The target is an ATP-binding cassette domain-containing protein from Bacteroidota.

Target sequence: MAFNPLHSSSAPRHTTENRPASHVNISVENLGKKFNREWIFRDLSFTFQSGQTYAITGPNGSGKSTLLQILWGQMPPSLGKVKYTSANGEMPSEEIYQHISVATPYLDLIDEFTLSEQLRFHFRLKSSRYAMSEVEMLEKMNLLHARNKYISNLSSGMKQRVKLALAFFSQAEVVFLDEPGTNLDNQAFEWYGEQLQNLPDNALVFIASNQAIEYPANAQKLDIMRFK

Starting minibinder: MTKKEKRQQVLKILIEDFKKYLKELNLSKEDKHLVKKLYKELDKIVENAEDEFKFYFAIRLMKEMALKFDLEEVIEEVEEANK

A model of the two together, with the target as the first chain:
């Protein structure tokens, strides 16, 4: 708890009693992205519902990560609009960062930090979903032994586990997972599945993957190739 | 000016203003330590400015910190740069 001094009160019991901001939907209308005069996708209209898991599928290079980056606000679309809504109406774009968490190959951990420093820094900026000490988080990652290692010295599998843990342990109504099984051994993959199942019932989850094992069998599939 | 050169120039200006405003805060010793390491990371990203994802990562990182520390001028600069 010491490394998240601002908002330990965002613990799960708040999600059971006050729900106006807890049901976030994302609507996209006529969404398209173009690189070098080539459409990666276009004419995508859909409303992603709170509490659902969406698997964005398609071959590598088909635009799955691009779609996710547009949805979470890192990359602008070429056409169309993305809108976040809650019970309080449309969410201003400057507030979106407070409601999302992301694990992606394209957003790095900070190599100059130790693992402990990375956790402390992250949770200075984001509220934790759970009331856990740094030691408890490291134990849940099976990374307590690496506490004082620099991020630059972690294996690719260890970095992937850290990224996933930061995404799962952050208080967010929307969770974006881009190729979440990358570099995971069987034990870490099982851990990933457990964390995914433990997300709150109202979580909106996006999983970009071309491997069915990386997302739940009941996930709603969106094949990006249908929008080429 | 190329898009790469424009991005690199934008990052340099943003980072300089970000450092300026953070120095004016009364940060704890631990926060000052982390911020110093963060500056090294941001300087590395400037060197790799042709990577569009590294650019947006730096922008997001500075925006999240500026919101946390209520650095209103930096927030405005980051929003403009993200257009």
């Amino acid at each position: 708890m010491a490394f998240n001094p601002l908002h330990s009160s965002s613990a799960p019991r708040h999600t059971t009693e006050n729900r106006p901001a807890s049901h976030v939907n994302i609507s996209v209308e006529n969404l398209g992205k173009k690189f070098n005069r080539e459409w990666i996708f276009r004419d995508l209209s859909f409303t992603f519902q709170s509490g659902q898991t969406y698997a964005i599928t398609g071959p590598n290079g088909s635009g799955k990560s691009t779609l996710l980056q547009i949805l979470w606000g890192q990359m602008p679309p070429s056409l169309g609009k993305v809108k976040y809504t809650s019970a309080n109406g449309e969410m201003p774009s400057e507030e979106i960062y407070q409601h999302i968490s992301v694990a992606t190959p394209y957003l790095d951990l900070i190599d100059e930090f130790t693992l402990s420093e990375q956790l402390r820094f992250h949770f200075r900026l984001k509220s934790s979903r759970y009331a856990m000490s740094e030691v408890e988080m490291l134990e849940k990652m099976n990374l307590l032994h690496a506490r004082n290692k620099y991020i630059s010295n972690l294996s690719s599998g260890m970095k992937q586990r850290v990224k996933l843990a930061l995404a799962f342990f952050s208080q967010a109504e929307v969770v974006f997972l881009d190729e979440p099984g990358t570099n995971l051994d069987n034990q870490a993959f099982e851990w990933y599945g457990e964390q995914l199942q433990n997300l709150p019932d109202n979580a909106l989850v996006f999983i970009a993957s071309n491997q069915a094992i990386e997302y739940p069998a009941n996930a709603q599939k969106l094949d990006i190739m249908r929008f080429k | 000016m190329t898009k790469k050169e424009k991005r690199q120039q934008v990052l340099k200006i943003l980072i300089e203003d970000f450092k300026k405003y953070l120095k004016e805060l009364n940060l704890s010793k631990e926060d000052k330590h982390l911020v110093k390491k963060l500056y090294k990371e941001l300087d590395k990203i400037v060197e790799n400015a042709e990577d569009e994802f590294k650019f947006y990562f730096a922008i997001r990182l500075m925006k999240e910190m500026a919101l946390k520390f209520d650095l209103e001028e930096v927030i405005e600069e980051v929003e403009e740069a993200n257009k």

Every structure and outcome here was computed, and none was measured in an experiment.

Trial 1 was E41H, and with it present, the binder's predicted hold on the target tightened. Binder Glu41, on helix 2, had rested against target Ile110 and hydrogen bonded to the Asp111 backbone, but its negative charge lay close to the acidic Asp111 and Glu112. Histidine kept the Ile110 contact and hydrogen bonded to Glu112, probably relieving that repulsion. The binder also shifted, bringing its Glu52 against target Phe35 and its Tyr56 against target Met75 and Pro76. E41H was carried forward.

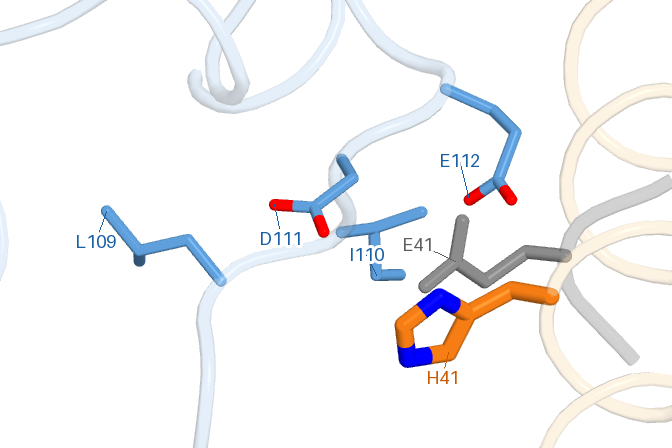
E41H, with the old side chain in gray, the new one in orange, and target Leu109, Ile110, Asp111 and Glu112 in blue. These views use one predicted model apiece and draw its polar contacts as dashes; the text counts only contacts that most of the models share.

In trial 2, with L38S/K63N, modelled binding suffered, and the pair was dropped. Serine still reached target Phe121, but a small polar side chain is probably a poorer partner for that ring than leucine. Binder position 63 lost its faint contact with target Ser93 and Glu94, and the pose moved, putting binder Lys68 near the similarly charged target Arg124. Neither edit could be blamed alone.

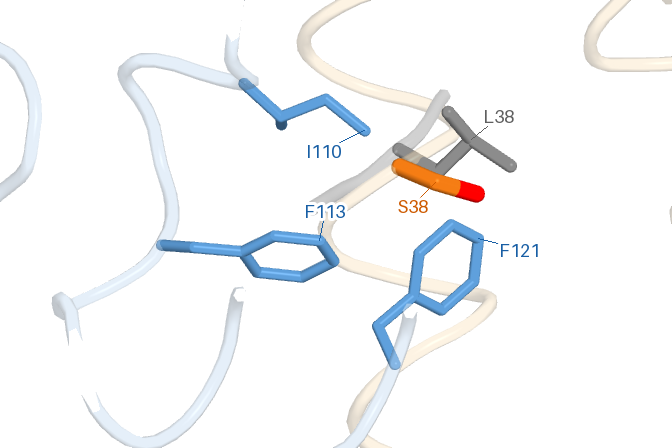
L38S beside target Ile110, Phe113 and Phe121.

Applied in trial 3, E30N/K44Q was predicted to be highly detrimental to binding and was discarded. Binder Glu30 had formed salt bridges with target Arg120 and Arg124, as had binder Lys44 with target Glu112. Neutral amides cannot form ion pairs, which may explain the loss. However, the variant could not be placed reliably on the target, so its contacts were unknown.

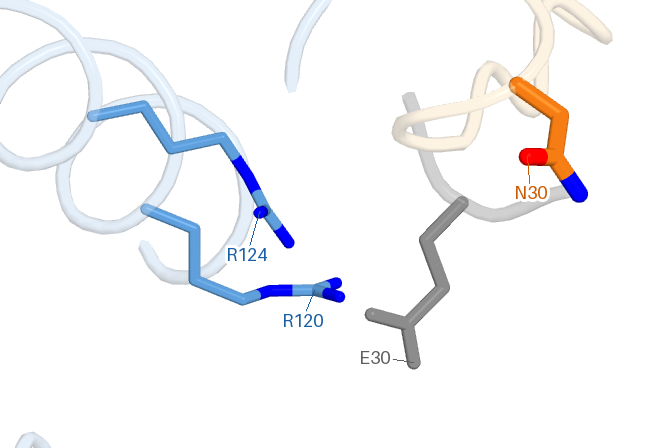
E30N laid onto the earlier design's pose, with target Arg120 and Arg124.

With H33W/L67F present in trial 4, the computed hold loosened, so neither edit was kept. Tryptophan preserved the histidine's hydrogen bond to target Glu117, while phenylalanine stayed against target Tyr97 and also reached Glu94. These contacts did not explain the decline.

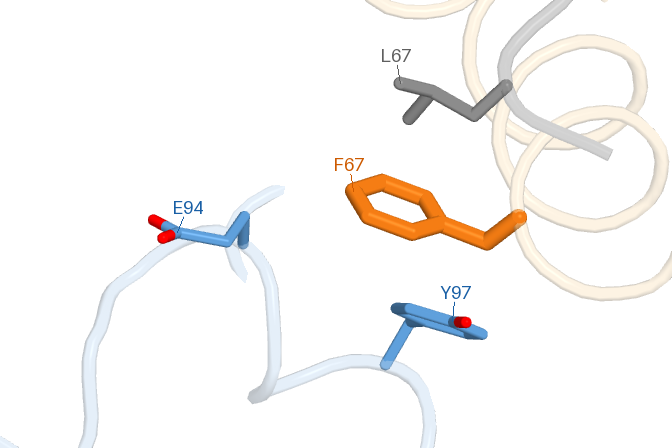
L67F next to target Glu94 and Tyr97.

As for H33R in trial 5, predicted binding was essentially unaffected. Despite its positive charge, arginine made no lasting contact with target Glu117 or any other target residue. The histidine's hydrogen bond to Glu117 therefore looked dispensable, though the binder kept His33.

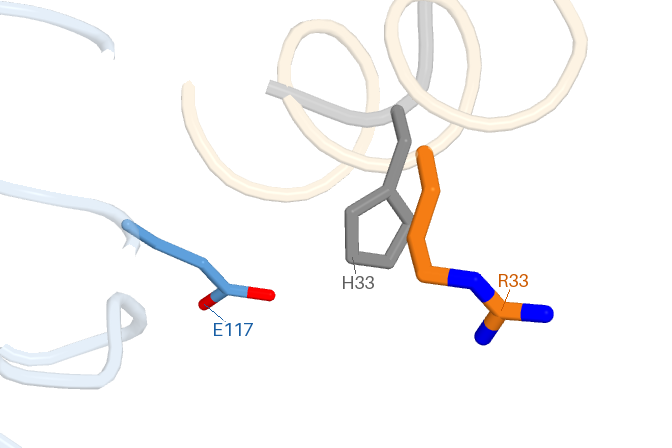
H33R shown with target Glu117.

Trial 6 applied E52V, which was predicted to harm binding severely and was rejected. Binder Glu52 had leaned on target Phe35, whereas valine found no stable partner and the pose changed. The lost contact may have mattered, as may valine's weaker tendency to form a helix, since this position lies in helix 3.

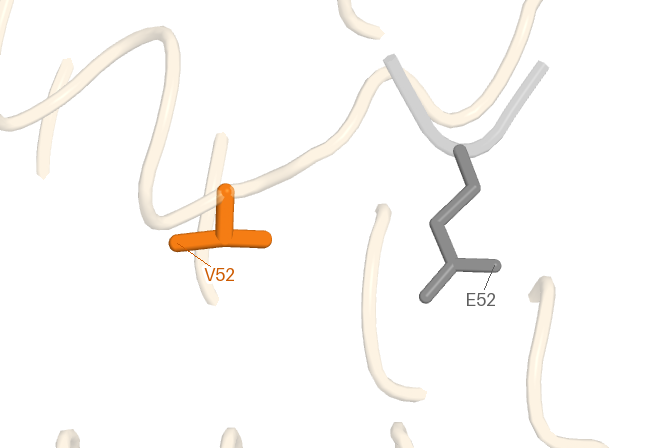
E52V, with the old binder laid onto the new pose and no target residue near enough to draw.

Once A66G was in place in trial 7, the modelled grip tightened. Binder Ala66, in the loop after helix 3, had made no consistent target contact, and glycine only grazed target Ala2 and Phe3. The binder settled differently, with its His41 reaching target Asp108 and its Met65 reaching target Leu6, while its His33, Leu67 and Lys68 let go of target Glu117, Tyr97 and Leu125, respectively. Glycine's backbone freedom plausibly allowed a better overall fit. A66G joined E41H in the best design so far.

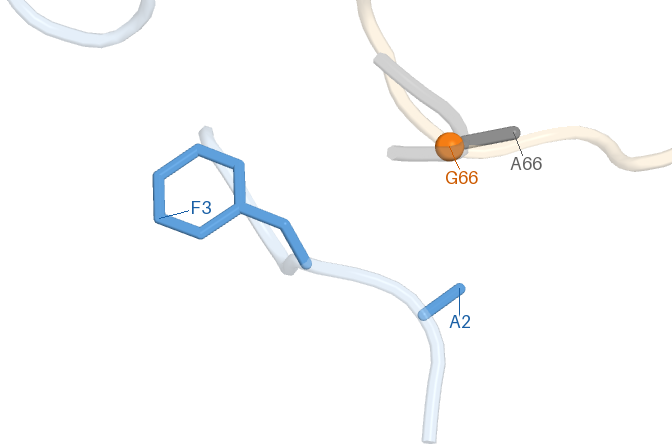
A66G near target Ala2 and Phe3.

In the case of K44Y, trial 8, computed binding hardly changed, and the edit was left out. Tyrosine gave up the salt bridge to target Glu112 without finding a steady partner, while binder Met65 gained a contact with target Phe3. That bridge seemed unnecessary, hinting that trial 3 reflected the loss of binder Glu30 or the two edits combined.

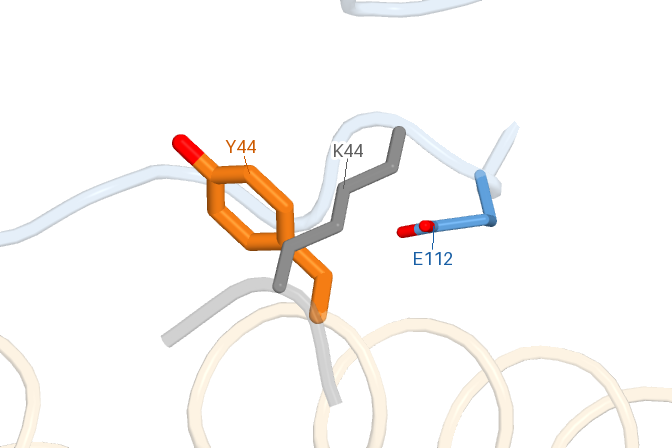
K44Y alongside target Glu112.

Introduced in trial 9, L34K was predicted to be very damaging to binding and was not kept. Binder Leu34, on helix 2, had nestled against target Phe113 and Glu117. The variant gave no trustworthy pose, but a likely cause was the cost of putting a charge where a nonpolar side chain had met an aromatic ring.

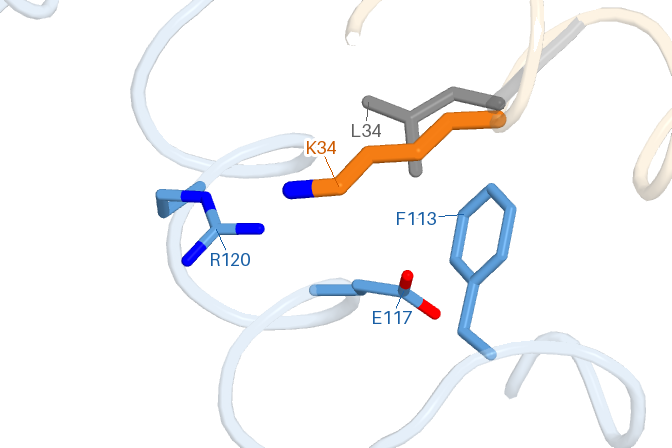
L34K laid onto the earlier design's pose, with target Phe113, Glu117 and Arg120.

With L38V/F53N in trial 10, the predicted hold grew firmer. Valine kept a nonpolar contact with target Phe121. On helix 3, binder Phe53 had touched target Gln69, Met75 and Tyr106, and asparagine retained only Tyr106. Elsewhere, binder Glu30 regained a salt bridge to target Arg124 and binder His33 its hydrogen bond to target Glu117, while binder Glu52 left target Met75. The smaller side chains may have let helix 2 seat better, but neither edit was tested alone. Both were carried forward.

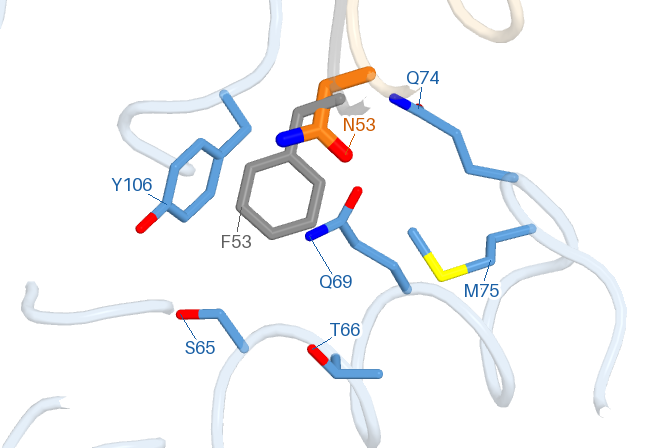
F53N among target residues including Gln69, Gln74, Met75 and Tyr106.

When it came to F57W in trial 11, modelled binding stayed about level. Tryptophan kept the phenylalanine's contacts with target Leu107 and Asp108 and extended to Ile110. The smaller ring apparently sufficed against this target loop, and the binder retained Phe57.

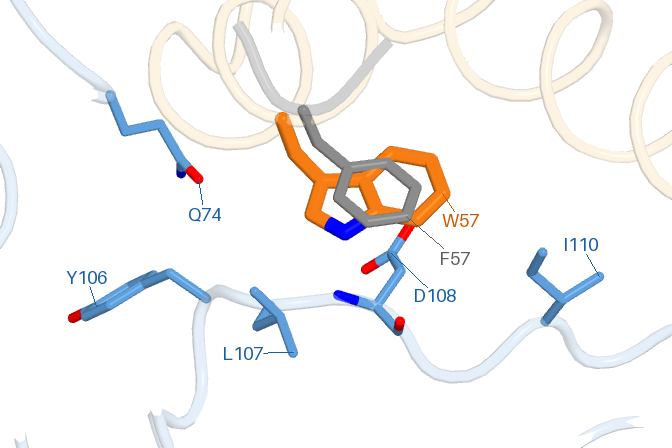
F57W with target Gln74, Tyr106, Leu107, Asp108 and Ile110.

Applied in trial 12, D43E/Y56Q was predicted to be neutral for binding and was set aside. Neither acid at binder position 43 engaged the target consistently. Binder Tyr56 had lain across target Gln74, Met75 and Pro76, while glutamine reached only Gln74, suggesting that the wider coverage added little.

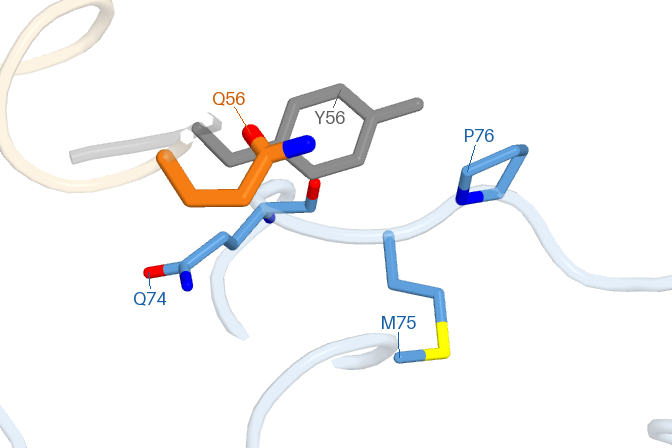
Y56Q beside target Gln74, Met75 and Pro76.

Trial 13 repeated L34K, now alongside L38V/F53N, and the expected hold loosened sharply. Lysine still touched target Phe113 but lost the leucine's contact with Glu117, despite their opposite charges. Its neighbours suffered too: binder Glu30 lost its bridge to target Arg124, and binder His33 and Lys37 lost their hydrogen bond and packing, respectively, with target Glu117. A charge here seemed to unsettle this stretch of helix 2, and the leucine stayed.

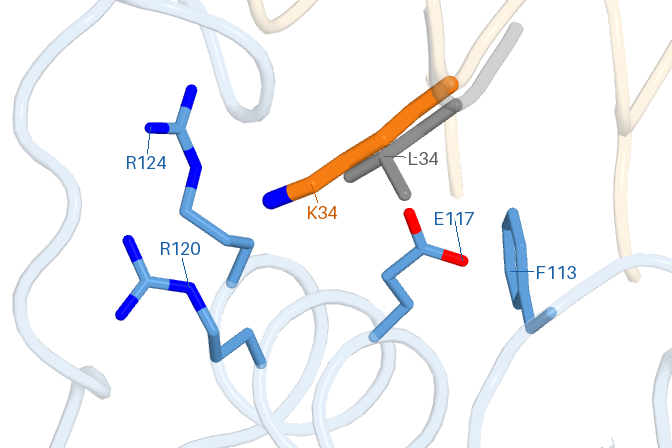
L34K with target Phe113, Glu117, Arg120 and Arg124.

With D31S in trial 14, predicted binding was much the same. Binder Asp31 had contacted target Pro5 and formed a salt bridge with Arg124. Serine offered only a hydrogen bond to that arginine, which was apparently enough. The edit was not adopted.

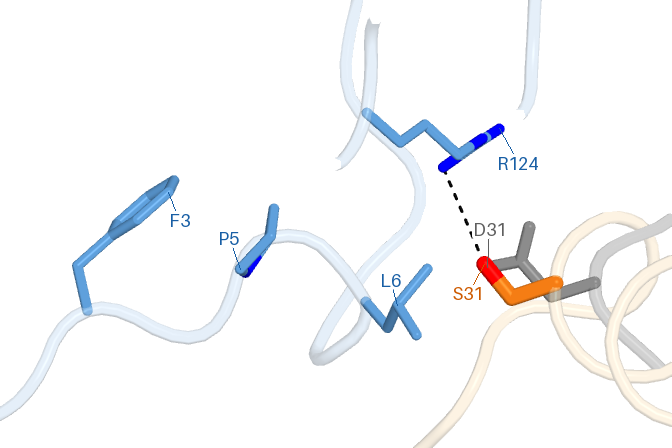
D31S near target Phe3, Pro5, Leu6 and Arg124.

In trial 15, L34Y/F57W was computed to be neutral for binding, leaving the best design so far unchanged. Tyrosine kept the contacts with target Phe113 and Glu117 and added Phe121. Tryptophan again reached target Ile110 and also hydrogen bonded to the Asp108 backbone. Binder Glu30, however, lost its bridges to target Arg120 and Arg124, so gains and losses may have cancelled.

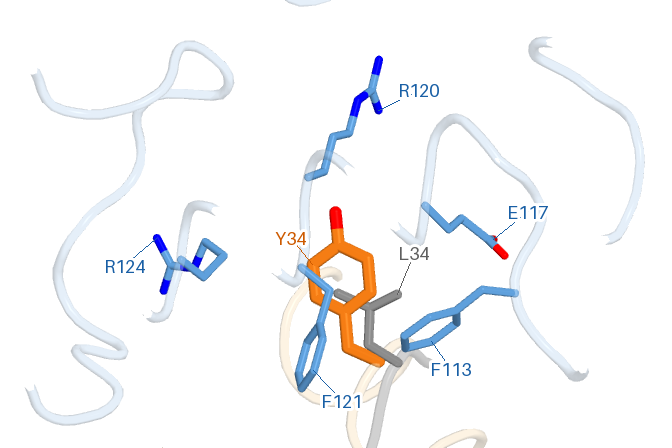
L34Y among target Phe113, Glu117, Arg120, Phe121 and Arg124.

The best design overall carried L38V/E41H/F53N/A66G. It ranked far above the start in predicted binding, with a confidently modelled interface.

Final sequence: MTKKEKRQQVLKILIEDFKKYLKELNLSKEDKHLVKKVYKHLDKIVENAEDENKFYFAIRLMKEMGLKFDLEEVIEEVEEANK

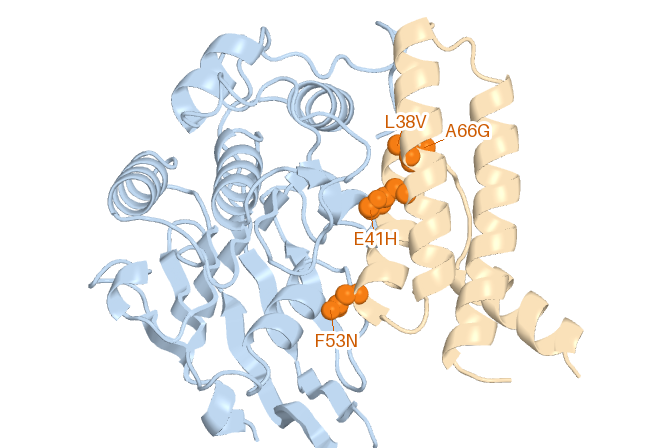
The final complex, with the target in pale blue, the binder in pale orange, and side chains that differ from the start as orange spheres.

Overall, the predictions favored a binder that covered target Phe113, Phe121 and Leu125 with nonpolar side chains, here Leu34, Val38, Leu61 and Met65. Binder position 34 also accepted tyrosine in a paired edit, and either phenylalanine or tryptophan at 57 suited target Leu107 and Asp108. Around that core, the models favored complementary polar groups: binder Glu30 and an aspartate or serine at 31 facing the target's arginines, binder Lys37 facing target Glu117, and binder His41 against the acidic loop from target Asp108 to Glu112. They also preferred glycine to alanine at binder position 66, probably for its effect on the pose.

The predictions argued against lysine at binder position 34, glutamate at 41 and valine at 52. Less certainly, since the evidence came from paired edits, they disfavored serine at 38 and neutralizing 30 and 44 together. Larger aromatic side chains added contacts without improving predicted binding, so matching the target's local chemistry appeared to matter more than covering more of it.